# Side-chain replacements in a minibinder against Hcp

Our target is Hcp, a type VI secretion system tube protein from the TACK group.

Target sequence: MSFSVIYAARKTIVKVDQEDLKGVQSIEFTVTRNVIRRSSTGSDEAPAISYGKLEVLGKIKVLSSSPTLDQKLLAEEIEPFQIMVQITTGEGQTVTITFHECVIESKQLEMEANNVAVSVYNFSATKVEITT

Starting minibinder: VDELDEALAHIPEELRELFLALFEVFRADPDDVVYVDDDGDQYFFHFGGNRFYIVDVNTVTVRINFDDQ

Predicted structure:
Amino acid sequence: MSFSVIYAARKTIVKVDQEDLKGVQSIEFTVTRNVIRRSSTGSDEAPAISYGKLEVLGKIKVLSSSPTLDQKLLAEEIEPFQIMVQITTGEGQTVTITFHECVIESKQLEMEANNVAVSVYNFSATKVEITT
Amino acid sequence: VDELDEALAHIPEELRELFLALFEVFRADPDDVVYVDDDGDQYFFHFGGNRFYIVDVNTVTVRINFDDQ
Repeated sequence: MSFSVIYAARKTIVKVDQEDLKGVQSIEFTVTRNVIRRSSTGSDEAPAISYGKLEVLGKIKVLSSSPTLDQKLLAEEIEPFQIMVQITTGEGQTVTITFHECVIESKQLEMEANNVAVSVYNFSATKVEITT
Repeated sequence: VDELDEALAHIPEELRELFLALFEVFRADPDDVVYVDDDGDQYFFHFGGNRFYIVDVNTVTVRINFDDQ
């Protein structure tokens, strides 16, 4: 038995390292468990199957563009950074979602129906952590 | 609640704690909604207005929309 429960809008803060990001429209992330298969070619042992670590991939949609994320994307040296998302609910509860060791993988420009441009930044992270 | 337990069983154990932490924070009312896809491999959770959680067999997807951006 299922039904939808709808809550009032909340305050959300997004930081890249210590800098607030402006104009964030949405954040989406996926966490996938990868399966690692190792061949025993050149060995008499049977093949082994193991689970790899969790893969974290995300998307940040930003109105127009983010100079901060553009700098991360265009940097010649890859320096992983932190993304923090803090959400305060209408009840005053706060949750923090922290993405560790992020790297910006790509950027796409999207045009909305009203000709407003948004940029989608794709990132990867080694870990996502949720704290209250 | 039976639908929530069934959906949690499809979530890999490593991700289950993450999902439950999000679930606890986003609800302001004790009742929450689980919507099951026709093929049983996808679950949609709707709470907190325009926020969604989509769960697949080996993948948890979380989307957070910002209303005032």

Every structure and binding outcome here is computed, not measured.

## P30F

In simulations of the complex, P30F binds far more favorably than the starting design. With proline in this loop, the binder has no reliably predicted position on Hcp. With phenylalanine it settles into place, and F30 rests against target R10. An aromatic ring is a good partner for arginine's flat, charged end, though removing proline may also free the loop. This variant becomes our parent, the design we build on and compare against.

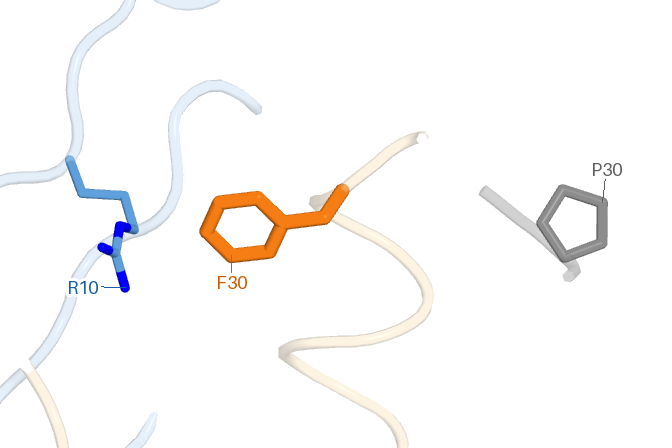
P30F beside target R10, with the old binder laid onto the new pose, the old side chain gray, the new one orange and the target residue blue. Each close-up shows one of several predicted models, with close polar atoms joined by dashes; the text goes by what most predictions agree on, which may be fewer bonds.

## A21T/N65D

We can mark A21T/N65D as probably a worse binder. In the binder's second helix, position 21 touches target I130 with either side chain. In its third strand, N65 has a backbone hydrogen bond with target R10, whereas D65 only grazes target Q25 and S26. The binder also shifts, and this pair alone cannot tell us which replacement is responsible.

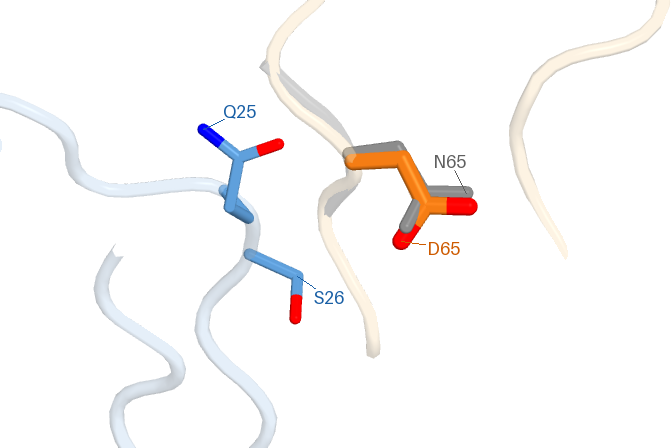
N65D in the A21T/N65D variant, with target Q25 and S26.

## N65D

For N65D alone, the predicted outcome is a loss of affinity. Again the bond to target R10 gives way to faint contact with Q25 and S26. So aspartate is harmful without any help from A21T, perhaps through that lost bond or its added charge. We keep N65.

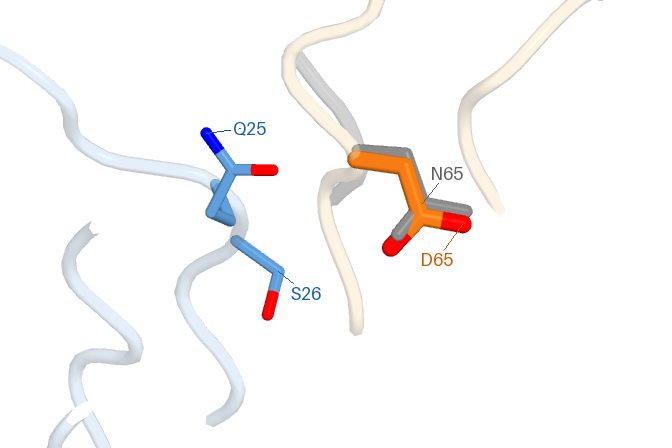
N65D with target Q25 and S26.

## L22W/Q69L

Benchmarked against the parent, L22W/Q69L ranks lower for predicted binding. Helix residue L22 nestles among target F29, V95, I97 and I130, a hydrophobic patch. Tryptophan trades V95 for V128, while binder A21 and I64 lose their packing against target I130 and I27. The large ring may be disturbing its neighbors' fit. At the binder's tail, position 69 hardly meets Hcp either way.

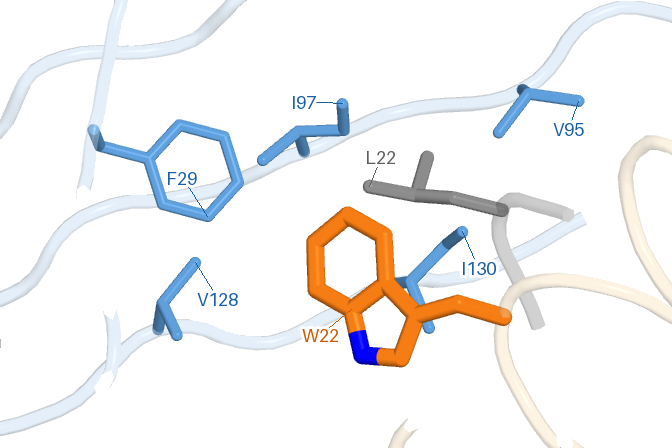
L22W among target F29, V95, I97, V128 and I130.

## P12A/I64L

In the modelled complex, P12A/I64L binds far more favorably than the parent. Loop residue A12 lies against target R33, as proline does, and binder N58 gains packing and a hydrogen bond there. On the strand, L64 keeps the backbone bond to target I27 but gives up isoleucine's packing on I27 and I87.

Notice that a design can improve while shedding contacts. A more flexible loop or a better-seated strand could explain it, and we cannot separate the two. Both replacements enter the parent.

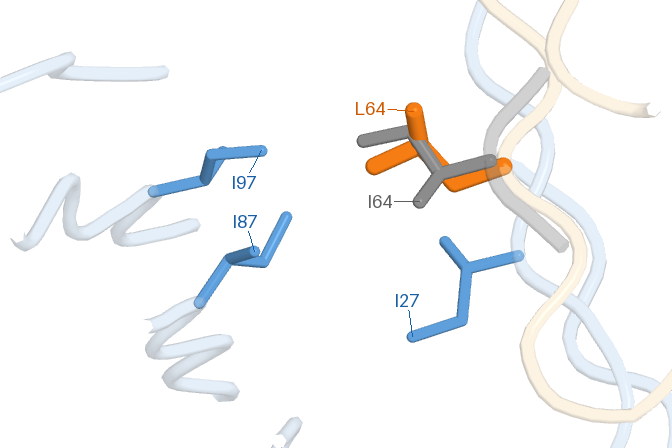
I64L with target I27, I87 and I97.

## V60Q/V62I

Our verdict on V60Q/V62I is that it probably binds far worse. Both positions lie where the binder's third strand pairs with a target strand. I62 preserves valine's contacts with target F29, but Q60 exchanges backbone pairing with target V31 for a bond to T30. The binder shifts, and its A12, L15 and L18 lose packing on target R33, L54 and V31, respectively. Disturbed strand pairing is a plausible cause.

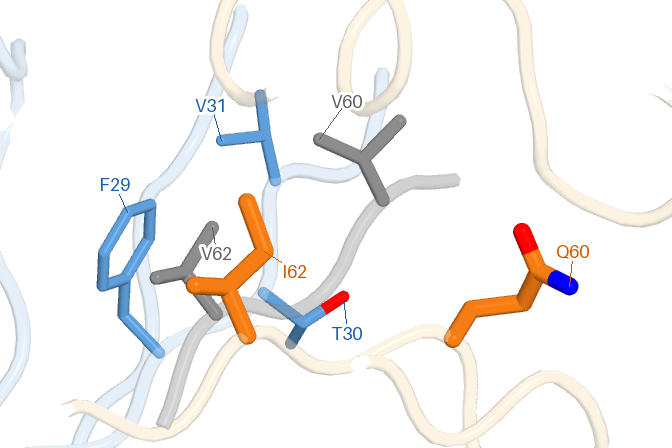
V60Q/V62I with target F29, T30 and V31.

## A12G/D29E

For A12G/D29E, the prediction is reduced affinity. Glycine has no side chain to offer target R33, and that contact fades. At the end of the binder's helix, E29 retains aspartate's contacts with target T89 and G90 but loses the salt bridge to R10. Either loss could matter.

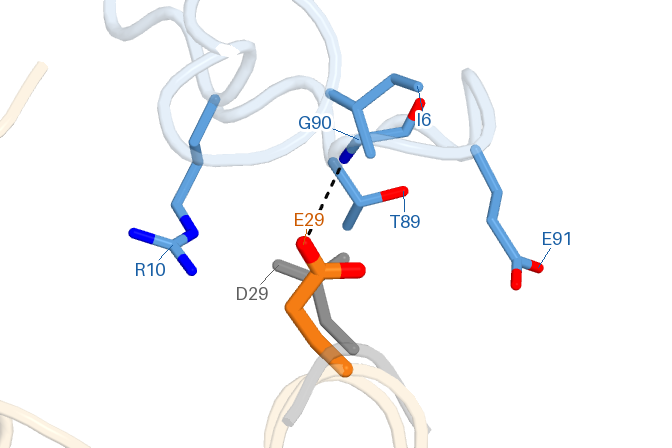
D29E with target I6, R10, T89, G90 and E91.

## D29A/V60M

Set against the parent, D29A/V60M ranks far lower for predicted binding, and no dependable arrangement of the complex emerges. Alanine cannot reproduce D29's salt bridge to target R10, and methionine alters the strand position that pairs with target V31. We may be weakening two anchors at once, but we have no trustworthy new contacts to inspect.

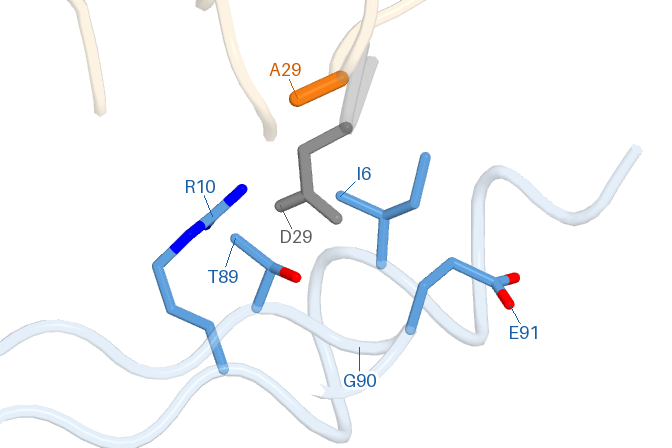
D29A laid onto the parent's pose, with target I6, R10, T89, G90 and E91.

## L15K/N65Q

Simulated with Hcp, L15K/N65Q binds far less favorably than the parent. Helix residue L15 covers target V31 and L54, which lysine merely brushes, and binder A12, L22 and V25 lose contacts too. A charge probably suits this greasy spot poorly. Binder N65 only skims the target in this parent, and although Q65 gains a hydrogen bond to the backbone of target Q25, that does not rescue the pair.

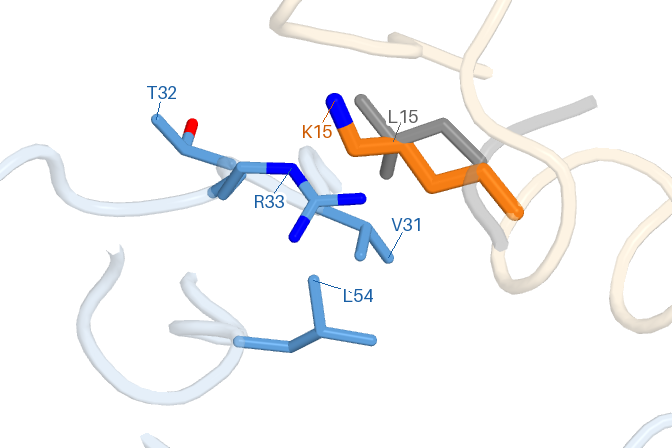
L15K with target V31, T32, R33 and L54.

## L64V/D67E

We label L64V/D67E as probably a much worse binder. V64 holds the backbone bond to target I27 and adds contact with I87, while tail position 67 loses its faint touch on target Q25. Meanwhile, binder L22 comes away from target F29 and V95. Valine, like isoleucine, branches next to the backbone, and that shape may seat the binder less well.

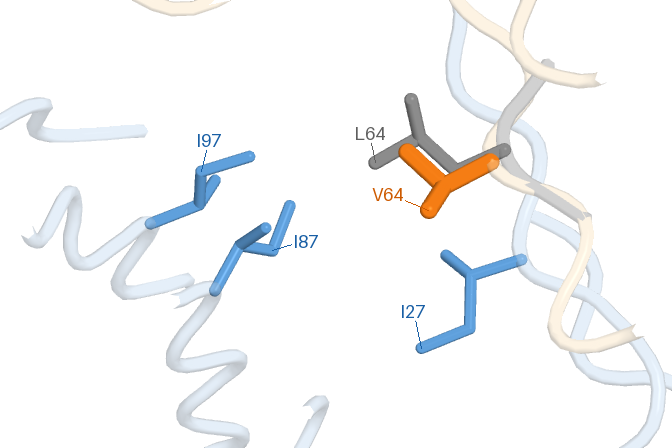
L64V with target I27, I87 and I97.

## R63H/L64E

The predicted outcome for R63H/L64E is a large loss of affinity. H63 looks helpful locally: it removes a positive charge near target K61 and adds a hydrogen bond to target E28. But E64, while still paired with target I27, puts a carboxylate against hydrophobic I87, which is probably costly. Binder L18 also loses its hold on target V31 and V128.

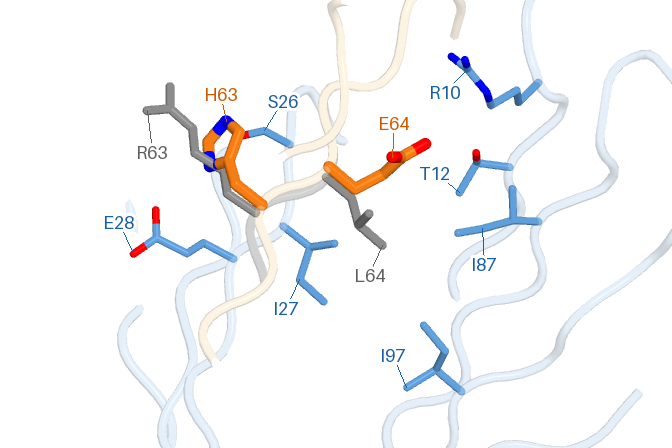
R63H/L64E with target residues including I27, E28, I87 and I97.

## F44T/V62I

Compared with the parent, F44T/V62I ranks higher for predicted binding. Position 44, in the binder's first strand, has no lasting target contact before or after. I62 keeps valine's backbone bond and packing with target F29. Elsewhere, binder D29 gains packing on target R10, and binder L22 leaves target F29.

Isoleucine may fill the space better, or T44 may act through the fold. We carry both forward. In hindsight, V60Q looks the likelier problem in V60Q/V62I.

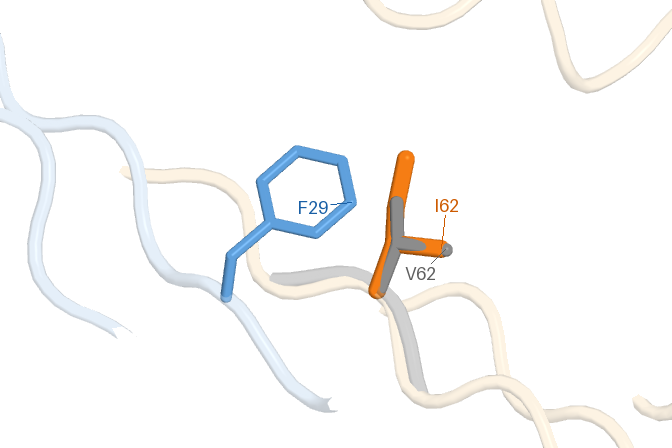
V62I beside target F29.

## Q42S/T59R

In simulations, Q42S/T59R binds about as favorably as the parent. Loop position 42 makes no steady contact in either form. On the strand, R59 leans on target T30, which threonine scarcely reaches. That extra contact brings no evident benefit, so the parent stays.

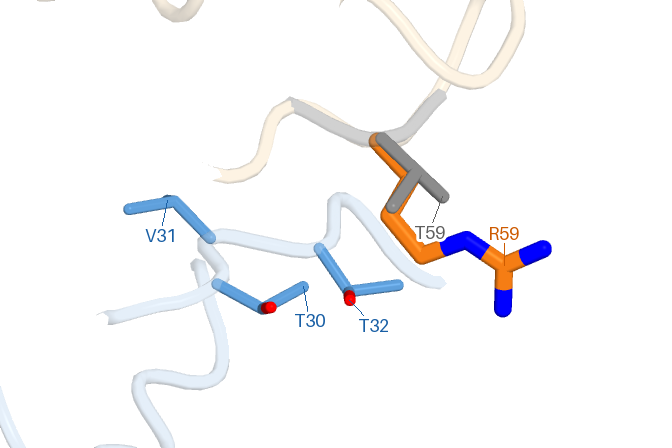
T59R with target T30, V31 and T32.

## F26W/Q69R

F26W/Q69R goes down as probably a worse binder. On the helix, W26 keeps phenylalanine's contact with target I87 and reaches V95, but binder L22 loses V95 and binder D29 loses packing on target R10. At the tail, R69 drops glutamine's hydrogen bond to the backbone of target T12. Either crowding or the released tail could be responsible.

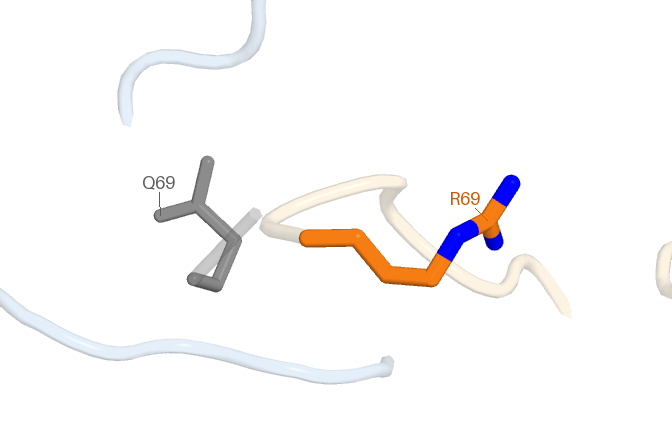
Q69R, with the old binder laid onto the new pose and no target residue near enough to draw.

## D29W/T61H

For D29W/T61H, the computed result is lower affinity. W29 lies against target R10, I87 and T89 but gives up the salt bridge to R10 and the hydrogen bond to G90. Binder F30 also loses R10. On the strand, H61 adds hydrogen bonds to target E28 and F29 while losing threonine's packing on T30. The losses around R10 plausibly outweigh those additions.

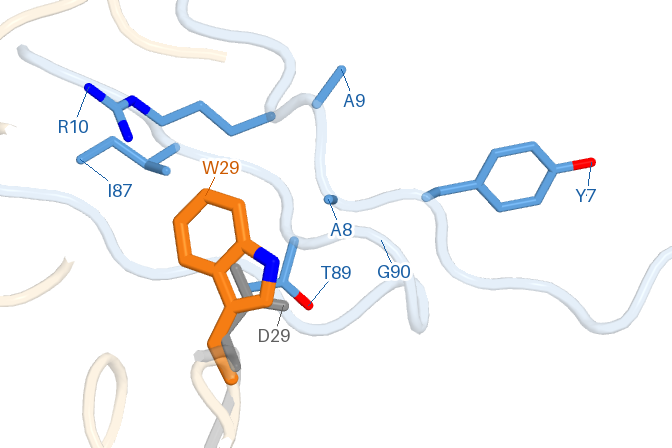
D29W with target residues including R10, I87, T89 and G90.

## T59S/I62M

Next to the parent, T59S/I62M ranks lower for predicted binding. Position 59 stays at the fringe of target T30 to T32, and M62 keeps isoleucine's backbone bond and packing with target F29. The contacts do not explain this one.

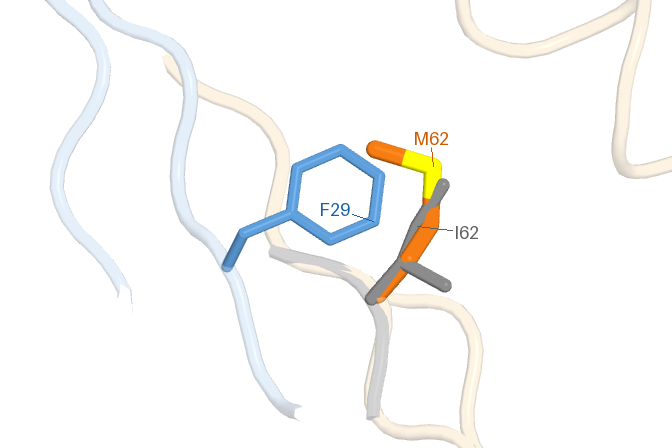
I62M beside target F29.

## D29E

Modelled on its own, D29E binds about as favorably as the parent. This time glutamate preserves the salt bridge to target R10, along with the T89 and G90 contacts. The earlier A12G/D29E result may therefore reflect glycine, or a bridge broken in that setting. We keep D29.

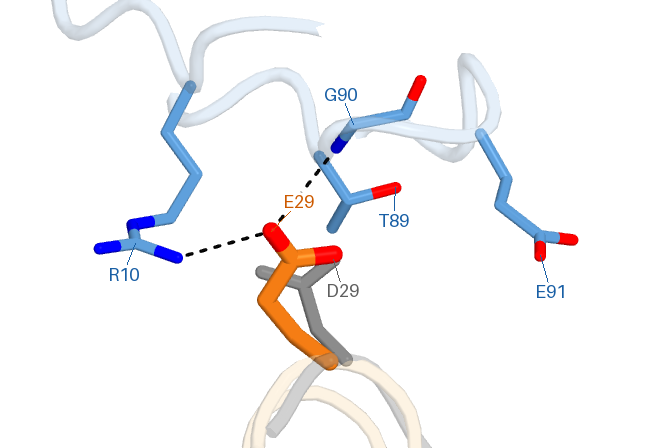
D29E with target R10, T89, G90 and E91.

## E14W

We mark E14W as probably a worse binder. Near the start of the helix, E14 touches target L54, and tryptophan spreads onto V31 and R33 as well. Binder N58 and T59 gain bonds to target T32, but binder A12, L15 and L18 lose packing on target R33, L54 and V128. The ring seems to win its contacts at its neighbors' expense.

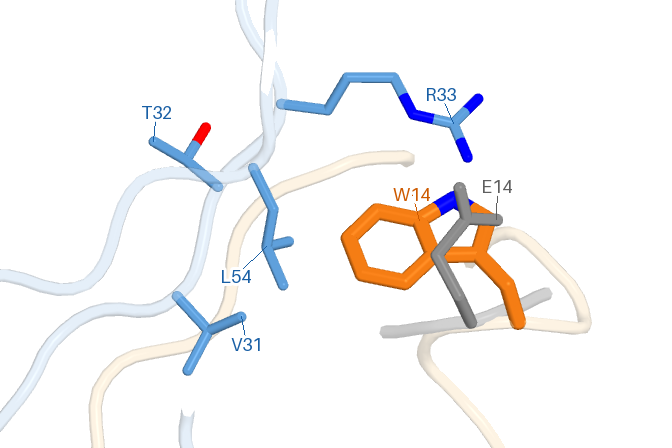
E14W with target V31, T32, R33 and L54.

## What Hcp wants from a binder

Our best design carries P12A/P30F/F44T/V62I/I64L and is predicted to bind far better than the start.

Final sequence: VDELDEALAHIAEELRELFLALFEVFRADFDDVVYVDDDGDQYTFHFGGNRFYIVDVNTVTIRLNFDDQ

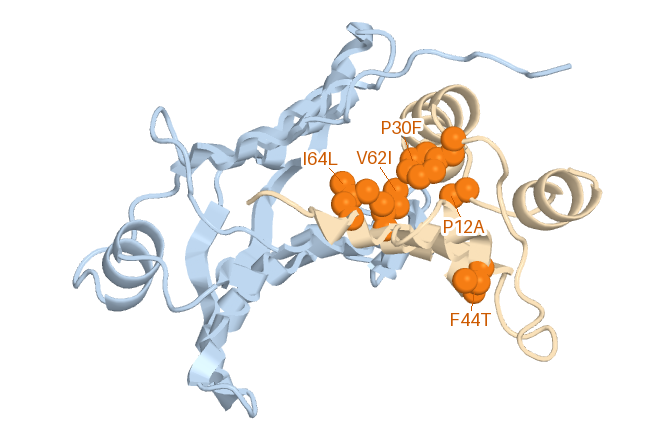
The final complex, with Hcp pale blue, the binder pale orange and side chains that differ from the start as orange spheres.

The predictions favor three features. The first is a paired strand, with binder N58, V60, I62, L64 and F66 bonding backbone to backbone with target R33, V31, F29, I27 and Q25. The favored combination is hydrophobic: valine at 60, isoleucine at 62 and leucine at 64, though none is tested alone.

The second is a helix covering the target's hydrophobic face. Binder L15, L18, A21, L22, V25 and F26 together meet target V31, L54, I87, V95, I97, V128 and I130, while nearby binder A12 touches target R33.

The third is a grip on target R10, combining phenylalanine at 30, our clearest single gain, with either acidic residue at 29.

The predictions disfavor tryptophan at binder position 14 and aspartate at 65. Paired replacements also caution us against charge at 15 or 64, tryptophan at 22 or 26, glycine at 12, longer side chains at 60, methionine at 62, valine at 64 and removal of the acid at 29. On this surface, we have to weigh each new contact against the ones it displaces.